# Designing a nanobody against a DUF7661 domain-containing protein

The target is a DUF7661 domain-containing protein from Gammaproteobacteria.

Target sequence: MWLKFDVFGTPMSVLRQNGEWLLFRDSGTGLRARVYEVVIPAELSDKDLASYLADIFHENATAHHANVTRSNKS

Starting nanobody, numbered sequentially along the chain: EVQLVESGGGLVQPGGSLRLSCAASGFLSSFAFTAWYRQAPGKGRELVAGILRGGSTNYADSVKGRFTISRDNAKNTLYLQMNSLRPEDTAVYYCAAFSGYRSYSGTPYHWGQGTLVTVSS

Structure prediction before any mutation:
Amino acid sequence: MWLKFDVFGTPMSVLRQNGEWLLFRDSGTGLRARVYEVVIPAELSDKDLASYLADIFHENATAHHANVTRSNKS
Amino acid sequence: EVQLVESGGGLVQPGGSLRLSCAASGFLSSFAFTAWYRQAPGKGRELVAGILRGGSTNYADSVKGRFTISRDNAKNTLYLQMNSLRPEDTAVYYCAAFSGYRSYSGTPYHWGQGTLVTVSS
């Protein structure tokens, strides 16, 4: 199941697979590119993901895109 | 290279309190996530409490309201205040630090060696 986020204006998705959280950058066409360099701790719950992504990508914040938000639906 | 050393474990009666400390050789503020985990005999390791670089905290449901995680960046130390201890809190407690980025070795986790907490009459 894909969890979707708006990370300071960048669409990203997170997938739970084999006990790990996998991070992807979404395109407008539905294709996803794996973001290998960022690792999400396996022990975080899904409710912690937005806060984690906000911390990891904090330097991407702008006045227009100041937040990380989560879609509750795929 | 980061080294984490836990202290403060011991034997305590139910209802008692302990404060665990984790001294780090590197700056704790350089890690995206720092946390306490525990492992009871015959069980898997579980998250007890964590704190993100920005200060946001999370707790396992079983310890919420009884345990408090905190970080002292000046002393480069992570703490776990454990109150109202119960026999089911008996475990080896581990300090962990997590960079958030894949290293050359492929894992970003740094672990201490653990400190034993025993809650028993």
């Amino acid at each position: 199941m894909w969890l979707k986020f708006d990370v300071f204006g960048t669409p990203m998705s997170v997938l739970r697979q084999n006990g790990e959280w996998l991070l992807f950058r979404d395109s407008g066409t539905g294709l996803r590119a794996r973001v290998y360099e960022v690792v999400i701790p396996a022990e975080l719950s899904d409710k912690d993901l937005a806060s984690y992504l906000a911390d990891i990508f904090h330097e991407n914040a702008t006045a227009h895109h100041a937040n990380v938000t989560r879609s509750n639906k795929s | 290279e980061v080294q984490l050393v836990e202290s403060g474990g011991g034997l305590v009666q139910p209802g008692g309190s302990l404060r665990l400390s984790c001294a780090a050789s590197g700056f704790l503020s350089s890690f995206a996530f720092t946390a306490w985990y525990r492992q009871a005999p015959g069980k898997g390791r579980e998250l007890v409490a964590g704190i993100l670089r920005g200060g946001s905290t999370n707790y396992a449901d079983s310890v919420k309201g009884r345990f408090t995680i905190s970080r002292d960046n000046a002393k480069n130390t992570l703490y776990l205040q454990m109150n109202s201890l119960r026999p089911e809190d008996t475990a080896v407690y581990y300090c962990a630090a997590f960079s958030g980025y894949r290293s050359y070795s492929g894992t970003p986790y740094h672990w201490g060696q653990g400190t034993l907490v025993t809650v028993s009459s």

All structures and binding changes here are computed predictions, not measurements.

## Round 1: p.Arg53Lys/p.Tyr109Lys

Lysine replaces the binder's Arg53 in CDR2 and Tyr109 in CDR3. The parent (the best design so far) is the starting nanobody, which has no reliable pose from which to read contacts. The variant's predicted affinity is about the same as the parent's. Its placement is also uncertain, and neither mutation is kept.

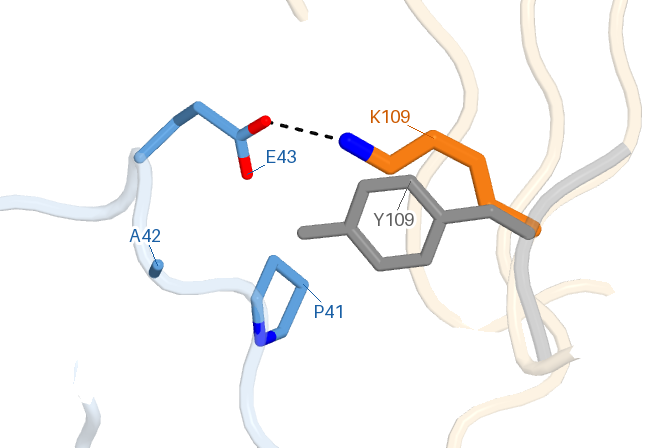
Close-up of p.Tyr109Lys, with the old side chain gray, the new one orange and target Pro41, Ala42 and Glu43 blue. Here and below, any dashes link polar atoms that lie close in one sampled model; the discussion ignores those that don't recur across predictions.

## Round 2: p.Phe33Lys/p.Tyr109Asn

Two binder aromatics with unknown contacts, Phe33 in CDR1 and Tyr109, become lysine and asparagine. Modeling suggests that the pair loosens binding relative to the parent. No dependable pose emerges to explain why, and the parent stays.

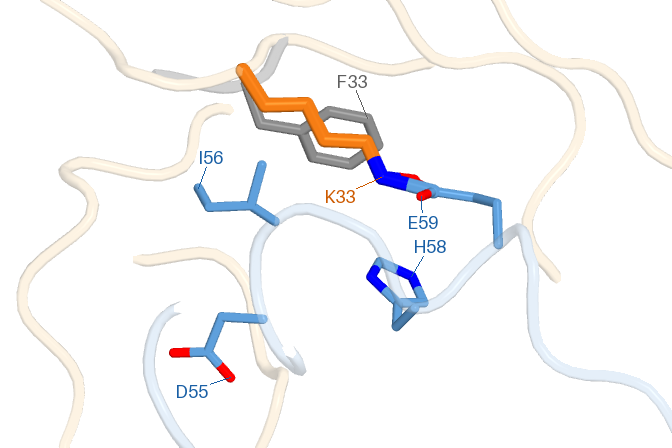
The p.Phe33Lys site with target Asp55, Ile56, His58 and Glu59, the old binder overlaid on the new pose.

## Round 3: p.Tyr101Arg/p.Tyr109Trp

Two CDR3 tyrosines, still without assignable partners, become arginine and tryptophan. Against the parent, the variant roughly ties on predicted affinity. Its position on the target remains unresolved, and both mutations are dropped.

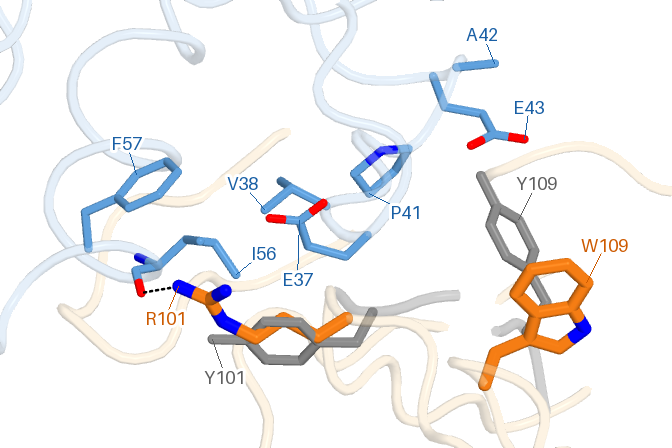
The p.Tyr101Arg/p.Tyr109Trp sites with target residues including Val38, Pro41, Glu43 and Ile56.

## Round 4: p.Ser105Asp/p.Pro108Val

In CDR3, Ser105 becomes aspartate and Pro108 becomes valine; neither has defined contacts beforehand. The variant's computed affinity is higher than the parent's, and both mutations carry forward.

A credible pose now appears, with Val108 against target Val39 and Asp105 making no consistent contact. Valine may supply a good hydrophobic match, or losing proline may let the loop rearrange, but neither mutation is tested alone.

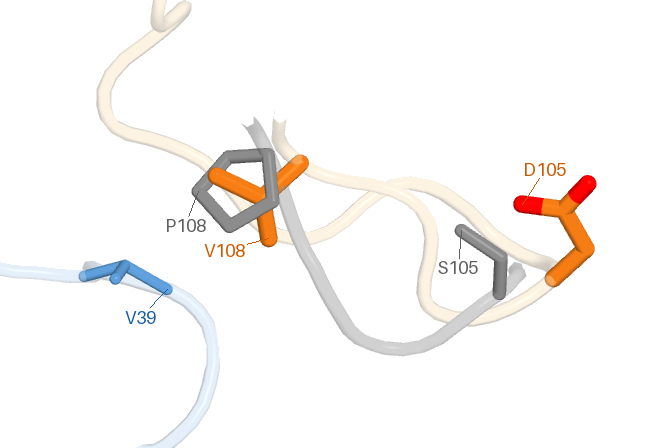
The p.Ser105Asp/p.Pro108Val sites with target Val39.

## Round 5: p.Thr34Met/p.Tyr101Arg/p.Thr107Ser

Thr34 in CDR1 and Thr107 in CDR3 have no persistent target contact. Binder Tyr101 rests on target Val38 and Ile56 and hydrogen-bonds to the Ile56 backbone. The modeled complex suggests essentially unchanged binding, so the parent stays.

Met34 and Ser107 gain no partners. Arg101 keeps the hydrogen bond without the packing, and binder Arg102 stops packing against target Tyr36. The ring at 101 may therefore be dispensable.

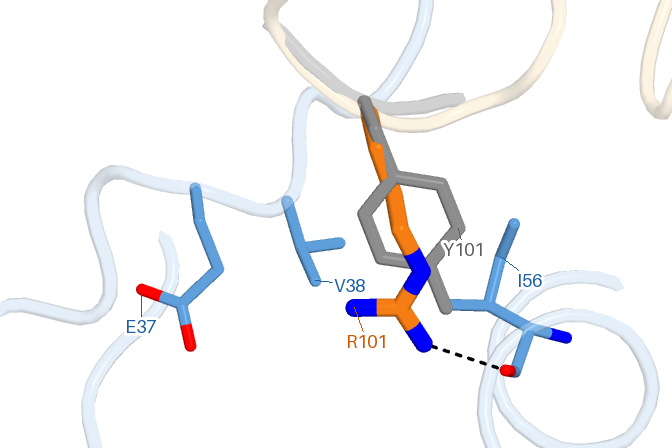
The p.Tyr101Arg site with target Glu37, Val38 and Ile56.

## Round 6: p.Phe33Leu/p.Gly100Leu

Leucine replaces binder Phe33, which lies against target Pro41 and Leu44, and CDR3 Gly100, whose backbone hydrogen-bonds to that of target Val39. Against the parent, the variant loses heavily on predicted affinity and is discarded.

It can no longer be placed reliably. Such close backbones may leave no room for leucine at 100, though losing the ring at 33 could also contribute.

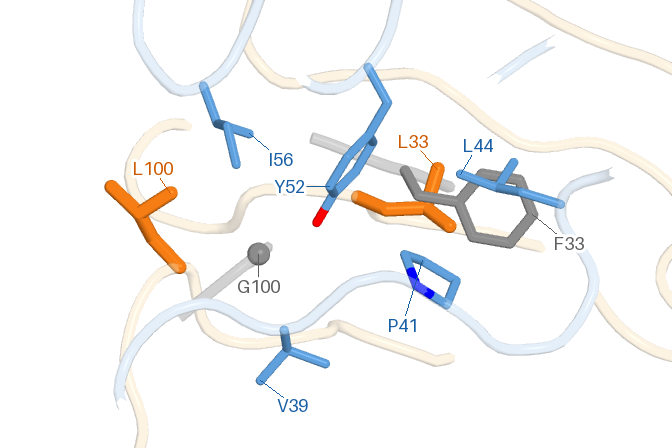
The p.Phe33Leu/p.Gly100Leu sites with target Val39, Pro41, Leu44, Tyr52 and Ile56.

## Round 7: p.Leu52Asn/p.Gly100Asn

Asparagine replaces CDR2 Leu52, which contacts target Leu44 and Tyr52, and Gly100, the backbone partner of target Val39. Predicted affinity is far lower than that of the parent, which stays.

The pose again becomes uncertain. A polar side chain seems no more welcome at 100 than a hydrophobic one, although removing nonpolar surface at binder position 52 may add to the cost.

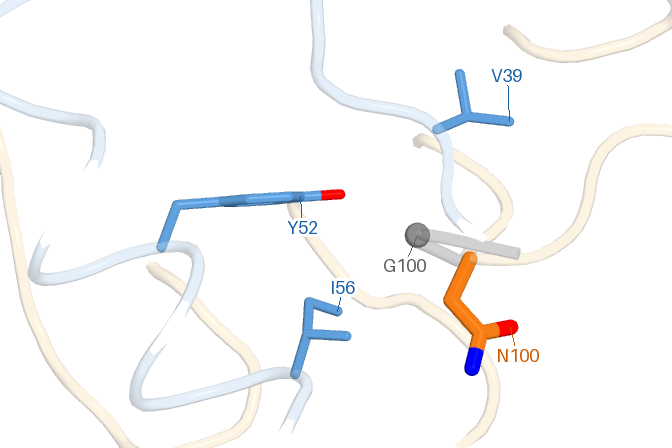
The p.Gly100Asn site with target Val39, Tyr52 and Ile56.

## Round 8: p.Gly100Ala

This mutation adds just a methyl group where the binder backbone pairs with target Val39. Modeling suggests that it loosens binding, and the parent keeps glycine.

Even alanine leaves no trustworthy pose. With the position now isolated, the likely inference is that the pairing needs glycine's small size or its backbone flexibility.

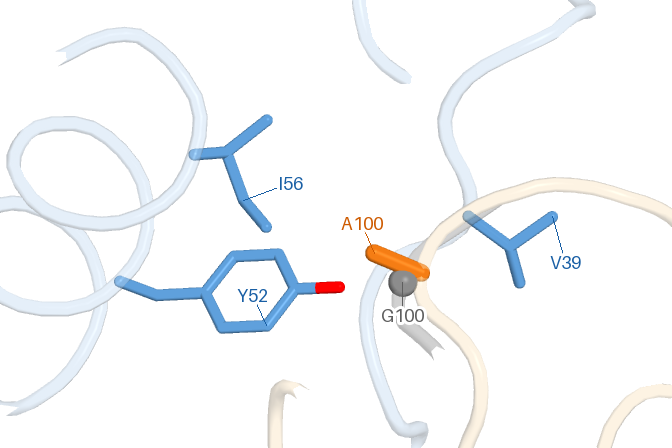
The p.Gly100Ala site with target Val39, Tyr52 and Ile56.

## Round 9: p.Arg53Tyr

Binder Arg53 lies against target Asp55 and forms a salt bridge with it. Against the parent, the tyrosine variant loses on computed affinity and is set aside.

Tyr53 still touches Asp55, and the backbone of binder Gly54 gains a hydrogen bond to it. These neutral contacts apparently cannot make up for the lost charge pair.

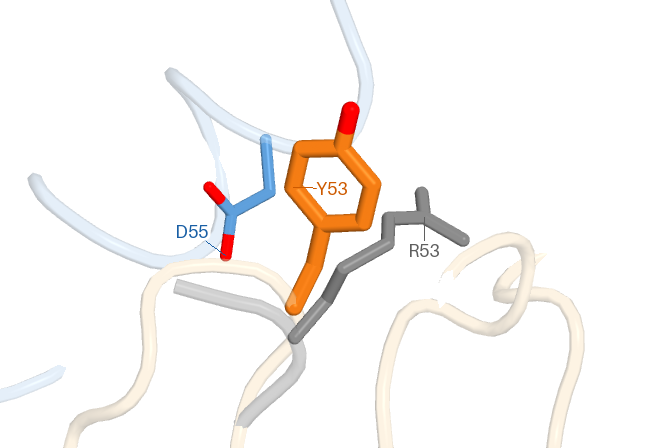
The p.Arg53Tyr site with target Asp55.

## Round 10: p.Ala32Pro/p.Phe33Tyr/p.Tyr101Arg

In CDR1, Ala32 touches target Tyr52, and Phe33 touches target Pro41 and Leu44. Binder Tyr101 contacts target Val38 and Ile56. The variant's predicted affinity is higher, making it the new parent.

Pro32 reaches target Ile56 as well as Tyr52. Tyr33 retains the ring's packing and adds a hydrogen bond to target Glu43. Arg101 keeps the Val38 contact and the bond to the Ile56 backbone, but not the Ile56 packing. Elsewhere, binder Leu52 trades target Tyr52 for Asp48, and framework Tyr37 stops packing against target Glu43.

Since p.Tyr101Arg appears in two earlier ties, the CDR1 changes are the likelier source of the gain, though no variant isolates them.

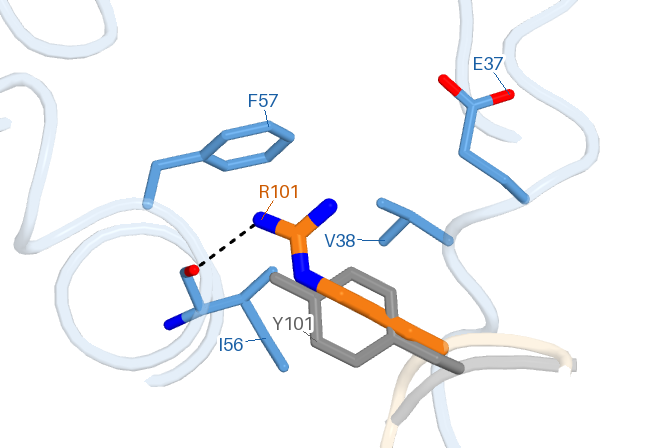
The p.Tyr101Arg site with target Glu37, Val38, Ile56 and Phe57.

## Round 11: p.Asn58Leu

Asn58 in CDR2 only grazes target Glu43 and Leu44. The modeled complex suggests that leucine leaves binding about the same, so it is not adopted. Leu58 does settle against Glu43, but a hydrophobic group probably gains little beside a charged residue.

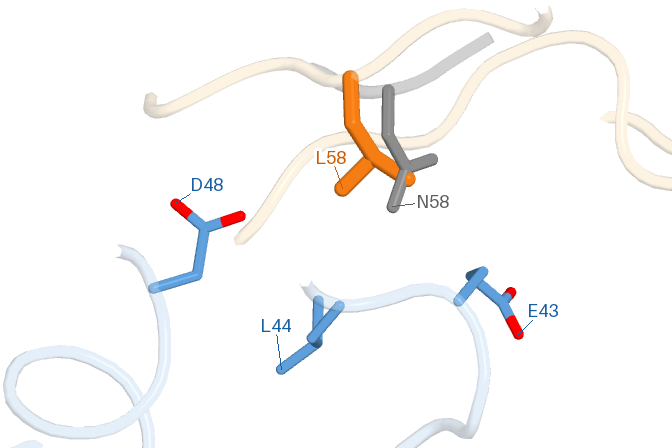
The p.Asn58Leu site with target Glu43, Leu44 and Asp48.

## Round 12: p.Phe98His

Phe98 in CDR3 sits against target Val39 and Pro41. Against the parent, the histidine variant wins on predicted affinity and takes its place.

His98 keeps both contacts, while binder Tyr109 gains a hydrogen bond to target Glu43. Binder Arg102 gains packing against target Tyr36, though it also nears the like charge of target Arg34. The smaller, more polar ring may let CDR3 seat better, since its own contacts do not explain the gain.

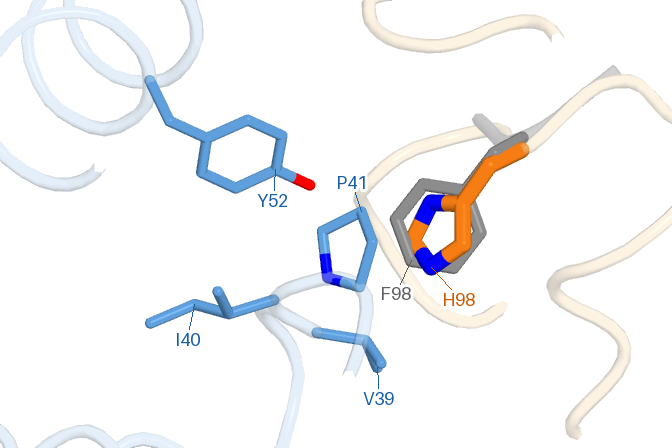
The p.Phe98His site with target Val39, Ile40, Pro41 and Tyr52.

## Round 13: p.Leu52His/p.Gly100Val/p.Arg101Ser

Binder Leu52 now contacts target Leu44, Asp48 and Tyr52. Gly100 pairs with target Val39, and Arg101 engages target Val38 and Ile56. The variant's computed affinity is far below that of the parent, which stays.

No reliable pose remains. Branched valine at 100 is a plausible cause, given the alanine result, but the other mutations may share the blame.

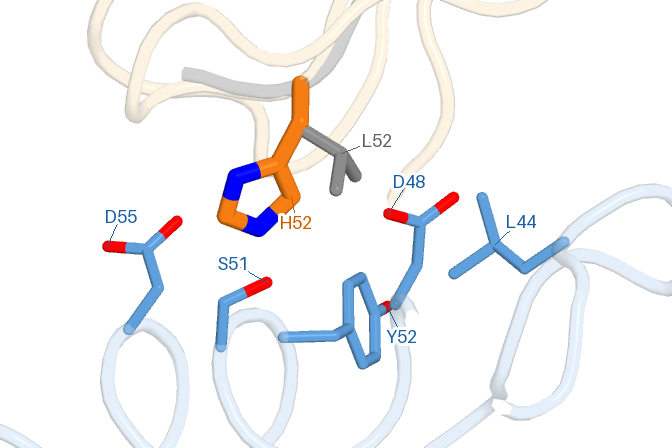
The p.Leu52His site, overlaid on the parent's pose, with target Leu44, Asp48, Ser51, Tyr52 and Asp55.

## Round 14: p.Tyr33Glu/p.Gly100Met/p.Arg102Asn

Binder Tyr33 contacts target Pro41, Glu43 and Leu44. Gly100 and Arg102 pair with the backbones of target Val39 and Glu37, respectively, and Arg102 also touches target Tyr36 and Val39. Modeling suggests much looser binding than the parent's, and nothing is kept.

The new contacts cannot be assigned. Methionine probably crowds the backbone pairing, and Glu33 could repel target Glu43.

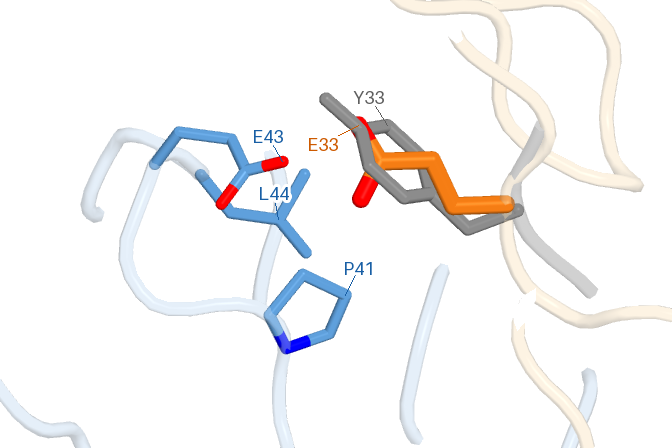
The p.Tyr33Glu site, overlaid on the parent's pose, with target Pro41, Glu43 and Leu44.

## Round 15: p.Tyr33Trp/p.Arg102Lys/p.Val108Ala

Besides their packing, binder Tyr33 hydrogen-bonds to target Glu43, and Arg102 to the backbone of target Tyr36. Val108 touches target Val39. Against the parent, the variant loses on predicted affinity and is dropped.

Trp33 keeps target Pro41 and Leu44 but loses Glu43. Lys102 keeps target Glu37 and Val39 but loses Tyr36. Ala108 still touches Val39. Binder Arg101 also leaves target Val38, while framework Tyr37 regains packing against Glu43. The missing hydrogen bonds may explain the decline, but the mutations cannot be separated.

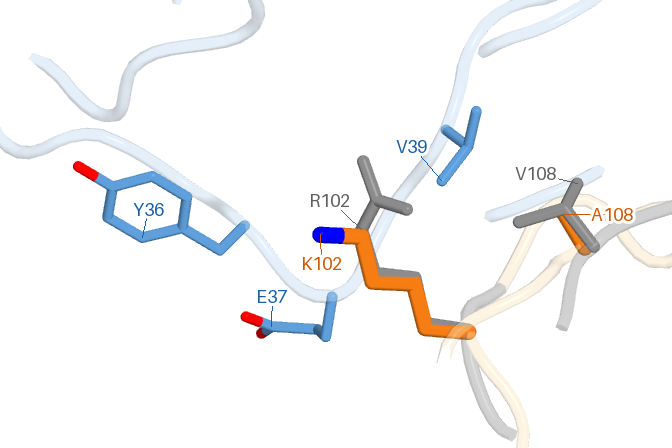
The p.Arg102Lys/p.Val108Ala sites with target Tyr36, Glu37 and Val39.

## Round 16: p.Gly100Arg/p.Tyr109Leu

Binder Gly100 pairs with target Val39, and Tyr109 hydrogen-bonds to target Glu43. The variant's predicted affinity is far lower than that of the parent, which stays.

Its placement is uncertain. Arginine is probably too bulky at 100, and leucine has no hydroxyl to offer Glu43.

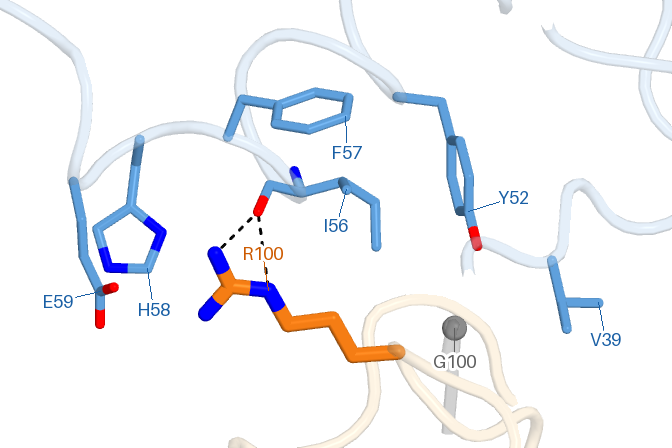
The p.Gly100Arg site with target residues including Val39, Tyr52, Ile56 and Glu59.

## The resulting design

The best design is the round 12 variant, p.Ala32Pro/p.Phe33Tyr/p.Phe98His/p.Tyr101Arg/p.Ser105Asp/p.Pro108Val. It is predicted to bind far better than the starting nanobody, with moderate confidence in the modeled interface.

Final sequence: EVQLVESGGGLVQPGGSLRLSCAASGFLSSFPYTAWYRQAPGKGRELVAGILRGGSTNYADSVKGRFTISRDNAKNTLYLQMNSLRPEDTAVYYCAAHSGRRSYDGTVYHWGQGTLVTVSS

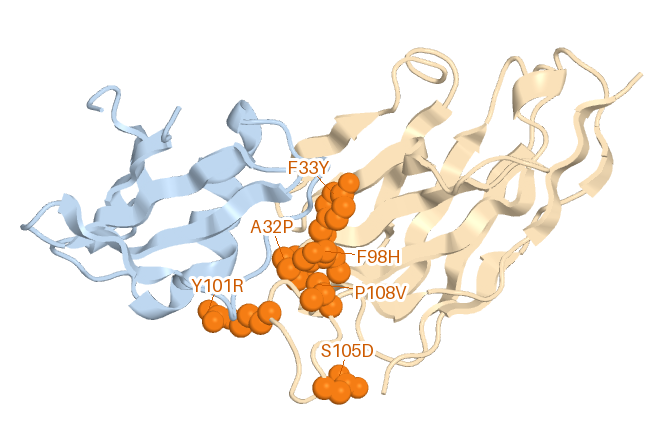
The whole final complex, with the target pale blue, the binder pale orange and side chains that differ from the start as orange spheres.

## What this target wants from a binder

The predictions favor a CDR3 that lies along the target loop from Tyr36 to Pro41, with Gly100 and Arg102 making backbone-to-backbone hydrogen bonds. Around them, histidine is preferred to phenylalanine at 98, Val108 offers a small hydrophobic contact to target Val39, and either tyrosine or arginine at 101 can bond to the target's Ile56 backbone.

In CDR1, the favored combination puts compact Pro32 against target Tyr52 and Ile56, and a hydroxyl-bearing ring at 33 over target Pro41 and Leu44. Binder Tyr33, Tyr37 and Tyr109 all hydrogen-bond to target Glu43, which framework Leu47 also touches. CDR2 supplies hydrophobic Leu52 for target Leu44 and Tyr52, polar Ser56 for target Asp48, and a positive charge at 53 for target Asp55.

The predictions give no reward for leucine at binder position 58 and argue against giving up the Arg53 salt bridge or, less certainly, the hydrogen bonds of Tyr33 and Arg102. Above all, they favor keeping Gly100: every variant that replaces it, even with alanine, has weaker predicted binding and no reliable pose.